# Nanobody edits at a helix and its neighbouring loops on a thymidylate kinase-like protein

The nanobody covered one face of a helix, together with nearby loops, on a bacterial thymidylate kinase-like domain-containing protein. This surface mixed nonpolar side chains with charged residues and exposed backbone. All structures were computed rather than measured, so every binding effect is a prediction.

Target sequence: MRYSHVILEGKPTTGKTEVSNLLKIFFPSQIVVLPELTTVLVREHRLNILKHRNRLTDLLAEAVPRRSLEVAEILASRGDVTVFEESHMGVHWAYSKVLEDTYFLDHYDRVISKRLPEPDLFMRLDMPVELSVKRQVARATKDVEVSGQLISDMFENLNAWHAAQGHKNLLVVDTNRAPNLVIADIMQLLDLEYRGLEP

Starting nanobody: QVQLQESGGGLVQAGGSLRLSCAASGTISNFKYSGWYRQAPGKQREWVAGILDYGFTAYADFVKGRFTISRDNAKNTVFLQMNSLKPEDTAVYYCNRAKKPSQLRRRPWGKGTQVTVSS

The two are predicted to dock like this:
């Protein structure tokens, strides 16, 4: 496999979950998808991601290192899979900058900044901000709705974050296309082989 | 290049203790991940414990507090202290270490060290 550890990122509703679900359906023996930590913690602890940010930060203190060991265990034990992570702490940092979440930002500076993942690839799923906002409205979900300006500001911060880290392993996949074309590009990029629907 | 060598196995009675070592030689010494694995005859290799370079540890459920993973950076070595050993702990034990997680799959497994627990 060309890439063993891939981290997905992108604007809200750019299809991260849809892409990861399709990959699990079509390549179940070749990929493992680990869900976004903040999503897991918010669901498990019944949090509101805007109102309970301090509690979320406290939970992340244990969840971040535990995820690091989980990834390492899978990569050491399963030579036959690519491990995907949905999102990462750089994205959460970028939002936290816009929201002026000083509690998280202090914890990040003291701890998380020294413990960031080193994947083979950051894969950015991309589409125009206007379409991302339109899709949020259409979803009618409990997820936090974000303005186009907040999304744009967050991505300026995320781009600066990648630059400050010296990352040269960021690759953009256009998701404003038919799903089969998106999956075909990812399949070729990751050297995946379609083997029919597996049990 | 790095080479990993497991040692410290042996024959021990149930309830006994052993301390396994994983020494790394070569030019690499800044491992971010270190882990212990085991394989019993006729079974698949399974993860036992892991440790990150800043000291965070995790263990497989079957360990139940009996094993402790630790590291000594000066000696470029990771250890597995195994207490309250049971016959089902009988296996060949392997270590793996890497600077980044994806490198773990690229290293060939070593010979391991045999642990045998008699009843």
């Amino acid at each position: 496999m060309r890439y063993s550890h891939v981290i997905l990122e992108g604007k809200p509703t750019t299809g991260k979950t849809e892409v990861s679900n399709l990959l699990k359906i079509f390549f179940p023996s070749q990929i493992v998808v680990l869900p976004e930590l903040t999503t897991v913690l918010v669901r498990e602890h019944r949090l509101n991601i805007l109102k309970h940010r301090n509690r979320l930060t406290d939970l992340l203190a244990e969840a971040v290192p535990r995820r690091s060991l989980e990834v390492a265990e899978i990569l050491a034990s399963r030579g036959d899979v690519t491990v995907f992570e949905e999102s990462h702490m750089g994205v959460h940092w970028a939002y936290s900058k816009v929201l002026e979440d000083t509690y998280f930002l202090d914890h990040y500076d003291r701890v998380i900044s020294k413990r960031l993942p080193e994947p083979d690839l950051f894969m950015r799923l991309d589409m125009p901000v206007e379409l991302s906002v339109k899709r949020q409205v259409a979803r009618a979900t409990k997820d936090v709705e974000v303005s186009g300006q907040l999304i744009s500001d967050m991505f300026e911060n995320l781009n600066a974050w990648h630059a400050a880290q010296g990352h040269k392993n960021l690759l953009v996949v256009d998701t404003n296309r038919a799903p089969n074309l998106v999956i075909a590009d990812i399949m070729q990029l990751l050297d995946l082989e379609y083997r029919g629907l597996e049990p | 290049q790095v080479q990993l060598q497991e040692s410290g196995g042996g024959l021990v009675q149930a309830g006994g203790s052993l301390r396994l070592s994983c020494a790394a030689s070569g030019t690499i010494s800044n491992f971010k991940y270190s882990g212990w694995y085991r394989q019993a005859p006729g079974k698949q290799r399974e993860w036992v414990a892991g440790i990150l370079d800043y000291g965070f540890t995790a263990y497989a459920d079957f360990v139940k507090g009996r094993f402790t993973i630790s590291r000594d950076n000066a000696k470029n070595t990771v250890f597995l202290q195994m207490n309250s050993l049971k016959p089902e702990d009988t296996a060949v034990y392997y270590c793996n270490r890497a600077k980044k997680p994806s490198q773990l799959r690229r290293r060939p497994w070593g010979k391991g060290t045999q642990v045998t627990v008699s009843s």

Numbering runs sequentially along each chain, without an antibody scheme, and residues belong to the binder unless labelled as the target's. Initially, CDR1, CDR2 and two framework aromatics lay along the target helix from Glu62 to Ala76, while CDR3 reached both the helix and the loops. Each candidate was built on, and compared with, the best design so far, called the template.

## 1. p.Ser102Gly and p.Leu104Phe

The CDR3 edits p.Ser102Gly and p.Leu104Phe were expected to leave binding about as it was. Target Asp120 lost both its hydrogen bond from Ser102 and its salt bridge with Lys100. Phe104 kept leucine's contacts with target Ala72 and Ala76 and added target Leu75, which Arg105 relinquished. Gains and losses may have balanced, and the starting design remained the template.

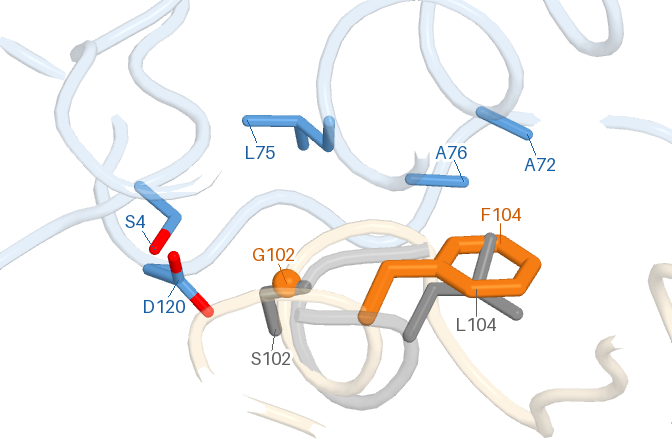
Edits p.Ser102Gly and p.Leu104Phe beside target Ser4, Ala72, Leu75, Ala76 and Asp120, with old side chains gray, new ones orange and target residues blue. Throughout, dashed lines are the polar contacts of just the one model drawn; only those that persist from model to model count as bonds in the text.

## 2. p.Leu52Ile and p.Tyr54Phe

The candidate carrying p.Leu52Ile and p.Tyr54Phe in CDR2 was predicted to associate far less readily than the template. Ile52 lost target Ser68, and Phe54, lacking tyrosine's hydroxyl, no longer rested against target Pro65 and Arg115. The salt bridge from Lys32 to target Glu118 also disappeared. Although chemically conservative, the pair apparently loosened the fit and was discarded.

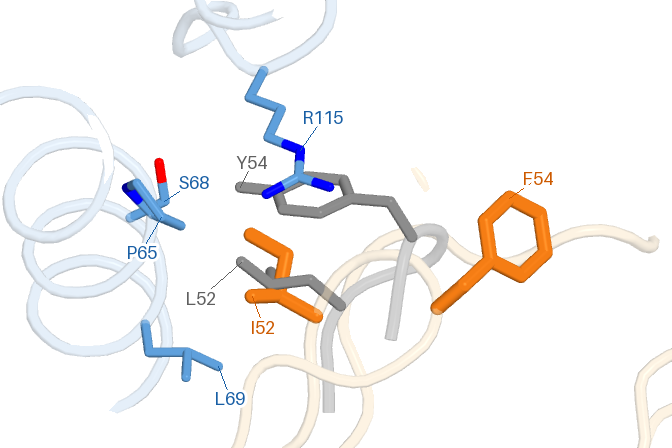
Edits p.Leu52Ile and p.Tyr54Phe with target Pro65, Ser68, Leu69 and Arg115.

## 3. p.Gly50Tyr and p.Phe56Leu

In CDR2, p.Gly50Tyr and p.Phe56Leu made for a far worse predicted binder and were dropped. Tyr50 reached target Ala72 and Ala76, but Leu56 lost the phenyl ring's contacts with target Glu62 and Arg66. Leu52 also left target Pro65 and Ser68, and Lys32 exchanged its salt bridge for a hydrogen bond. Added bulk in place of glycine, removal of the ring, or both may have shifted the interface.

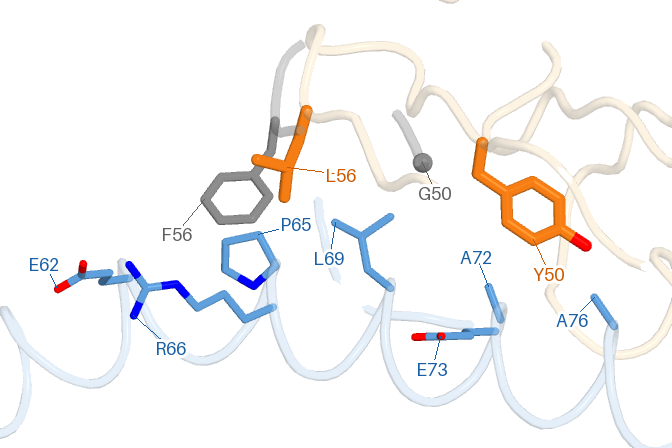
Edits p.Gly50Tyr and p.Phe56Leu with target Glu62, Pro65, Arg66, Leu69, Ala72 and Ala76.

## 4. p.Tyr54Ala and p.Thr57Leu

Binding was modelled for the CDR2 edits p.Tyr54Ala and p.Thr57Leu, which hurt it greatly. The short Ala54 gave up tyrosine's contacts with target Pro65 and Arg115, while Leu57, like threonine, only grazed target Leu69. A new hydrogen bond from Lys32 to the backbone of target Leu116 apparently could not compensate, and the template stood.

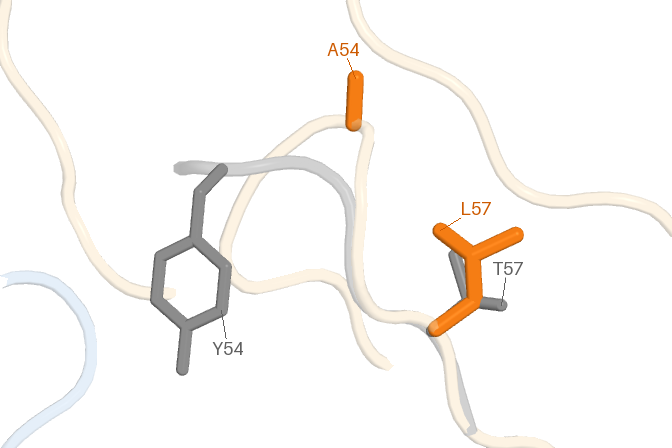
Edits p.Tyr54Ala and p.Thr57Leu, with the old binder overlaid on the new pose and no target residue near enough to draw.

## 5. p.Ala58Ile and p.Arg105Phe

The p.Ala58Ile and p.Arg105Phe edits seemed to hurt predicted binding severely and were not kept. Ile58 in CDR2 gained packing against target Arg66 and Leu69. In CDR3, however, Arg105 had hydrogen-bonded to the backbone of target Arg78, Gly79 and Val81, whereas Phe105 merely lay against target Gly79. A phenyl ring cannot donate such bonds, which plausibly contributed to the loss.

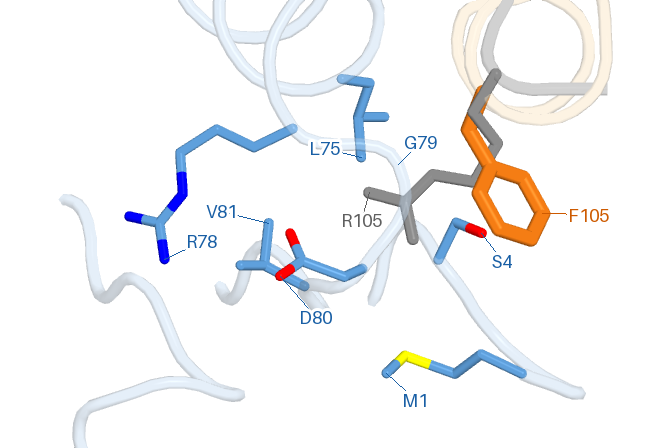
Edit p.Arg105Phe with target Ser4, Leu75 and Arg78 through Val81.

## 6. p.Ile51His and p.Phe56Tyr

For the CDR2 pair p.Ile51His and p.Phe56Tyr, the prediction was little change in affinity. Position 51 stayed at the fringe of target Leu69. Tyr56 lost target Glu62 but still covered target Pro65, Arg66 and Leu69, suggesting that either aromatic ring suited this patch. The template was retained.

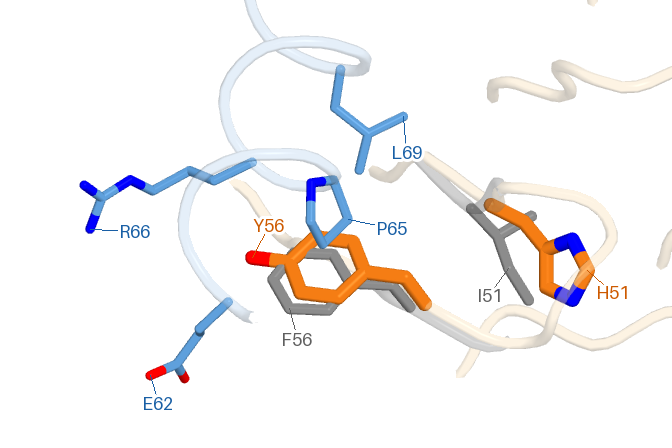
Edits p.Ile51His and p.Phe56Tyr with target Glu62, Pro65, Arg66 and Leu69.

## 7. p.Leu52Tyr and p.Arg105Lys

Together, p.Leu52Tyr and p.Arg105Lys were expected to weaken binding sharply, and neither was kept. Leu52 had sat on the target helix and Arg105 on the following loop. Tyrosine is bulkier than leucine, and lysine lacks arginine's broad hydrogen-bonding group, but this candidate could not be placed reliably, so contacts offered no explanation.

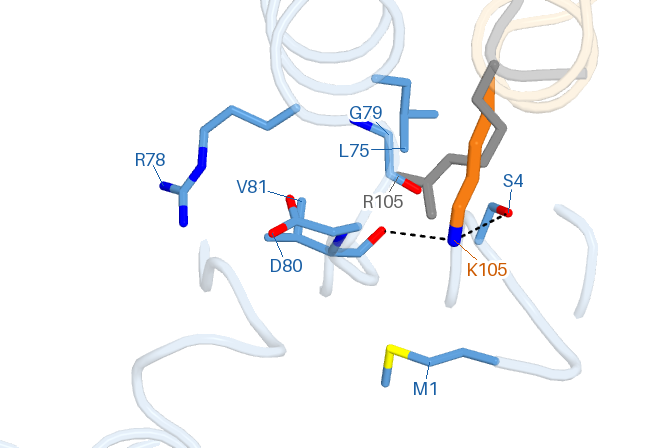
Edit p.Arg105Lys with target Ser4, Leu75 and Arg78 through Val81.

## 8. p.Tyr54Gln and p.Lys100Arg

With p.Tyr54Gln and p.Lys100Arg, the nanobody was predicted to associate less readily. Gln54 kept target Arg115 but traded target Pro65 for Lys114. In CDR3, Arg100 preserved the salt bridge to target Asp120 and added packing against target Glu118. These contacts did not clearly explain the decline, and the template stood.

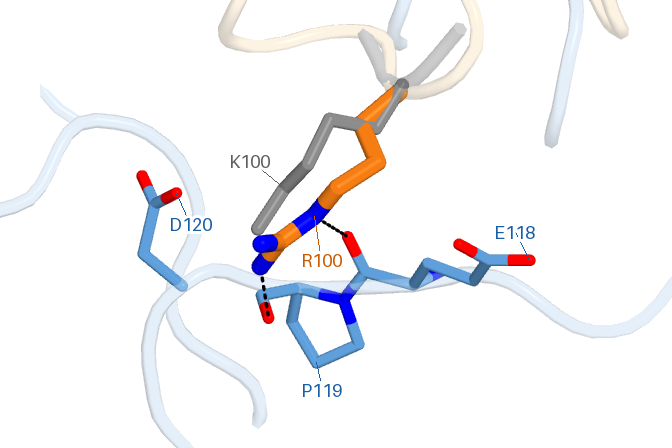
Edit p.Lys100Arg with target Glu118, Pro119 and Asp120.

## 9. p.Tyr33Trp and p.Leu52Asn

Combining p.Tyr33Trp and p.Leu52Asn made for a much poorer predicted binder, which was set aside. Tyr33 in CDR1 had covered target Leu69 and Ala72, and Leu52 had covered target Pro65, Ser68 and Leu69. A larger ring or a polar amide might fit this mostly nonpolar patch badly, but no dependable arrangement of the complex emerged to test that idea.

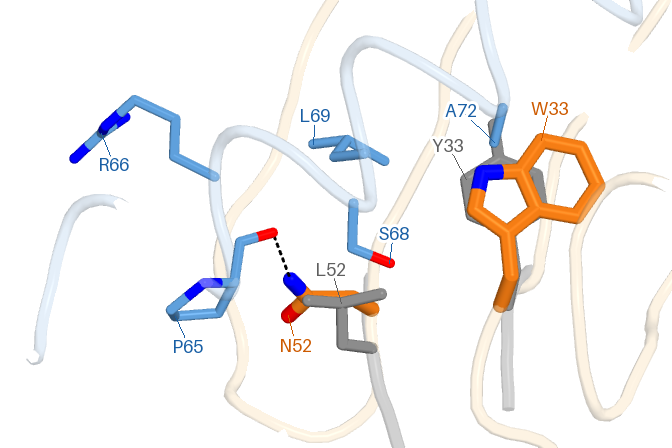
Edits p.Tyr33Trp and p.Leu52Asn with target Pro65, Arg66, Ser68, Leu69 and Ala72.

## 10. p.Leu104Ala and p.Arg106Asn

Binding was computed for the CDR3 edits p.Leu104Ala and p.Arg106Asn, which helped it, and this candidate became the template. Ala104 kept target Ala72 and released target Ala76, which framework Trp109 now contacted. Arg106 had only brushed target Ser4, and Asn106 made no lasting contact. Pro101 gained target Ser68, although Lys100 lost its salt bridge. The smaller side chains may have let CDR3 settle differently, but neither edit was tested alone.

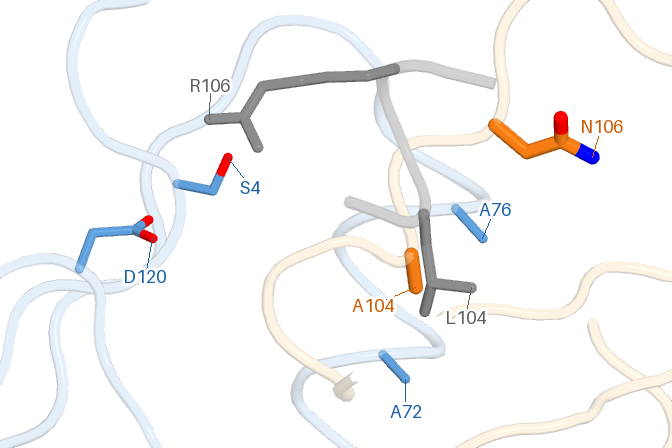
Edits p.Leu104Ala and p.Arg106Asn with target Ser4, Ala72, Ala76 and Asp120.

## 11. p.Pro101Tyr and p.Arg105Asn

The p.Pro101Tyr and p.Arg105Asn edits in CDR3 appeared to damage modelled binding heavily and were dropped. Tyr101, despite its size, contacted only target Ser68, as proline had. Asn105 kept hydrogen bonds to target Ser4 and Gly79 but lost that to target Val81. Leu52 also lost target Ser68, and Lys100 lost target Glu118, suggesting a disturbance beyond the edited sites.

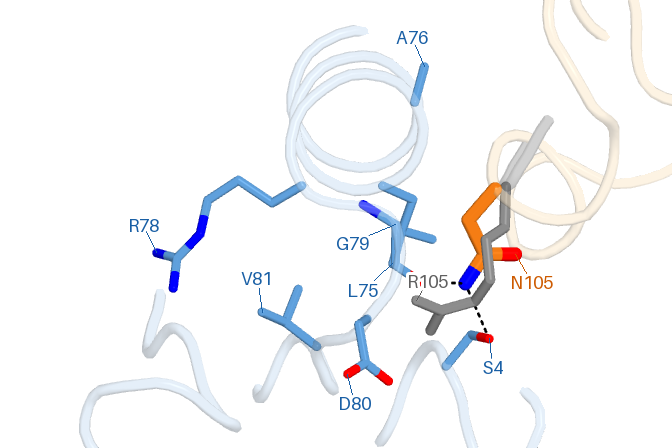
Edit p.Arg105Asn with target Ser4, Leu75, Ala76 and Arg78 through Val81.

## 12. p.Tyr54Asp and p.Pro101Ser

For p.Tyr54Asp and p.Pro101Ser, the prediction was an affinity gain, and both entered the template. Asp54 gave up target Pro65 but formed a salt bridge with target Arg115. Ser101 left target Ser68, lay against target Pro117 and hydrogen-bonded to target His5 and Glu118. Unlike proline, serine offers both a hydroxyl and a backbone NH.

Lys32 also gained hydrogen bonds to the backbone of target Lys114 and Leu116. This polar network probably outweighed the helix packing lost by Tyr33 and Leu52, though each edit's share remained unresolved.

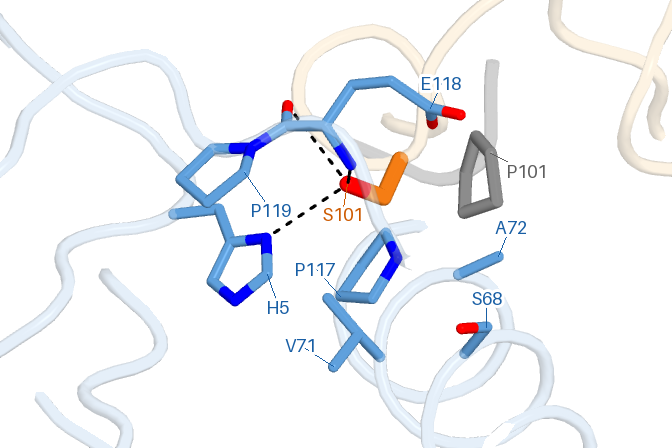
Edit p.Pro101Ser with target His5, Ser68, Val71, Pro117 and Glu118.

## 13. p.Thr57Ala and p.Ala104Leu

The edits p.Thr57Ala and p.Ala104Leu were expected to leave binding essentially unchanged. Position 57 remained marginal to target Leu69. The restored Leu104 regained target Ala76, while Ser101 gained target Ala72 but lost target Pro117 and a hydrogen bond to target Glu118. These exchanges may have cancelled out, and the template was kept.

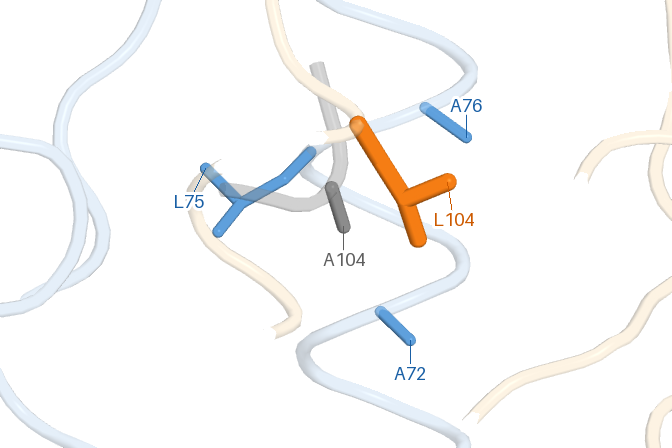
Edit p.Ala104Leu with target Ala72, Leu75 and Ala76.

## 14. p.Ile51Phe and p.Arg105Trp

The candidate bearing p.Ile51Phe and p.Arg105Trp was predicted to associate less readily and was discarded. Position 51 again scarcely met the target. Trp105 lay against target Ala72, Leu75 and Ala76, abandoning arginine's hydrogen bonds to target Ser4, Gly79 and Val81. As with phenylalanine, aromatic packing seemed a poor substitute for those bonds.

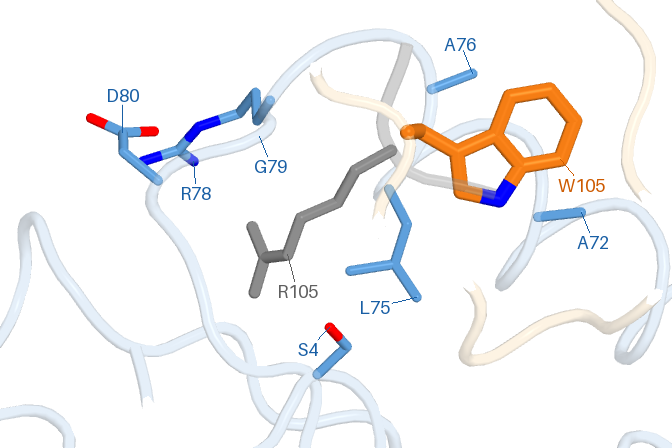
Edit p.Arg105Trp with target Ser4, Ala72, Leu75, Ala76 and Gly79.

## 15. p.Ala104Leu and p.Arg105Asn

Pairing p.Ala104Leu with p.Arg105Asn made for a binder of roughly equal predicted strength, so the template stood. Leu104 again reached target Ala76. Asn105 hydrogen-bonded to target Ser4 and the backbone of target Asp80 and Val81, and Asn106 also bonded to target Asp80 through that residue's backbone. Asparagine could apparently replace arginine in this setting, so the decline in candidate 11 may have reflected Tyr101 or the different surroundings.

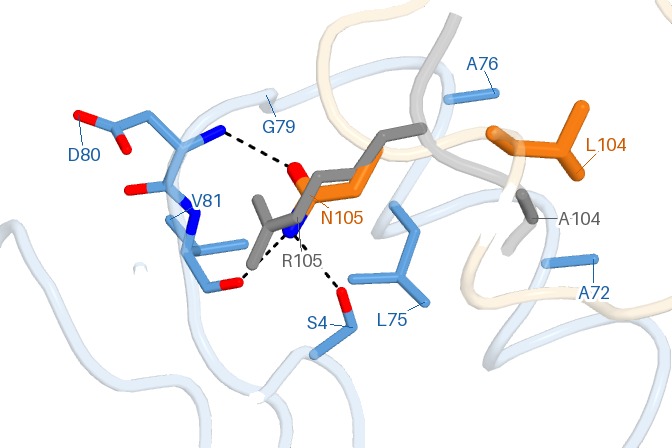
Edits p.Ala104Leu and p.Arg105Asn with target Ser4, Ala72, Leu75, Ala76 and Gly79 through Val81.

## Final design and target preferences

Candidate 12 was the best overall. It carried p.Tyr54Asp, p.Pro101Ser, p.Leu104Ala and p.Arg106Asn, and was predicted to bind far better than the starting nanobody, with a confidently modelled interface.

Final nanobody: QVQLQESGGGLVQAGGSLRLSCAASGTISNFKYSGWYRQAPGKQREWVAGILDDGFTAYADFVKGRFTISRDNAKNTVFLQMNSLKPEDTAVYYCNRAKKSSQARNRPWGKGTQVTVSS

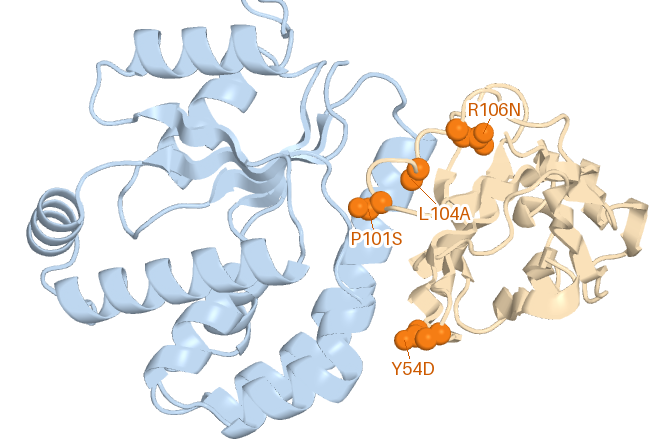
The whole final complex, with the target pale blue, the binder pale orange and side chains that differ from the start as orange spheres.

Along the target helix, the predictions favored nonpolar coverage by Tyr33, Leu52 and phenylalanine or tyrosine at position 56, supported by the unedited framework residues Tyr37, Trp47 and Trp109. Position 104 accepted alanine or leucine, while positions 51 and 57 contributed little contact.

Beside the helix, they favored polar partners: Asp54 for target Arg115, Lys32 and a small hydrogen-bonding residue at position 101 around target Glu118, and a donor at position 105 for the target backbone from Gly79 to Val81. Arginine filled that last role, as did asparagine in one setting.

They disfavored candidates that replaced Leu52, removed the ring at position 56, left position 54 without a partner, or put larger aromatic side chains at positions 33, 50 or 101. Rings at position 105 were also unfavorable. Because every candidate carried paired edits, these preferences remain inferences from combinations.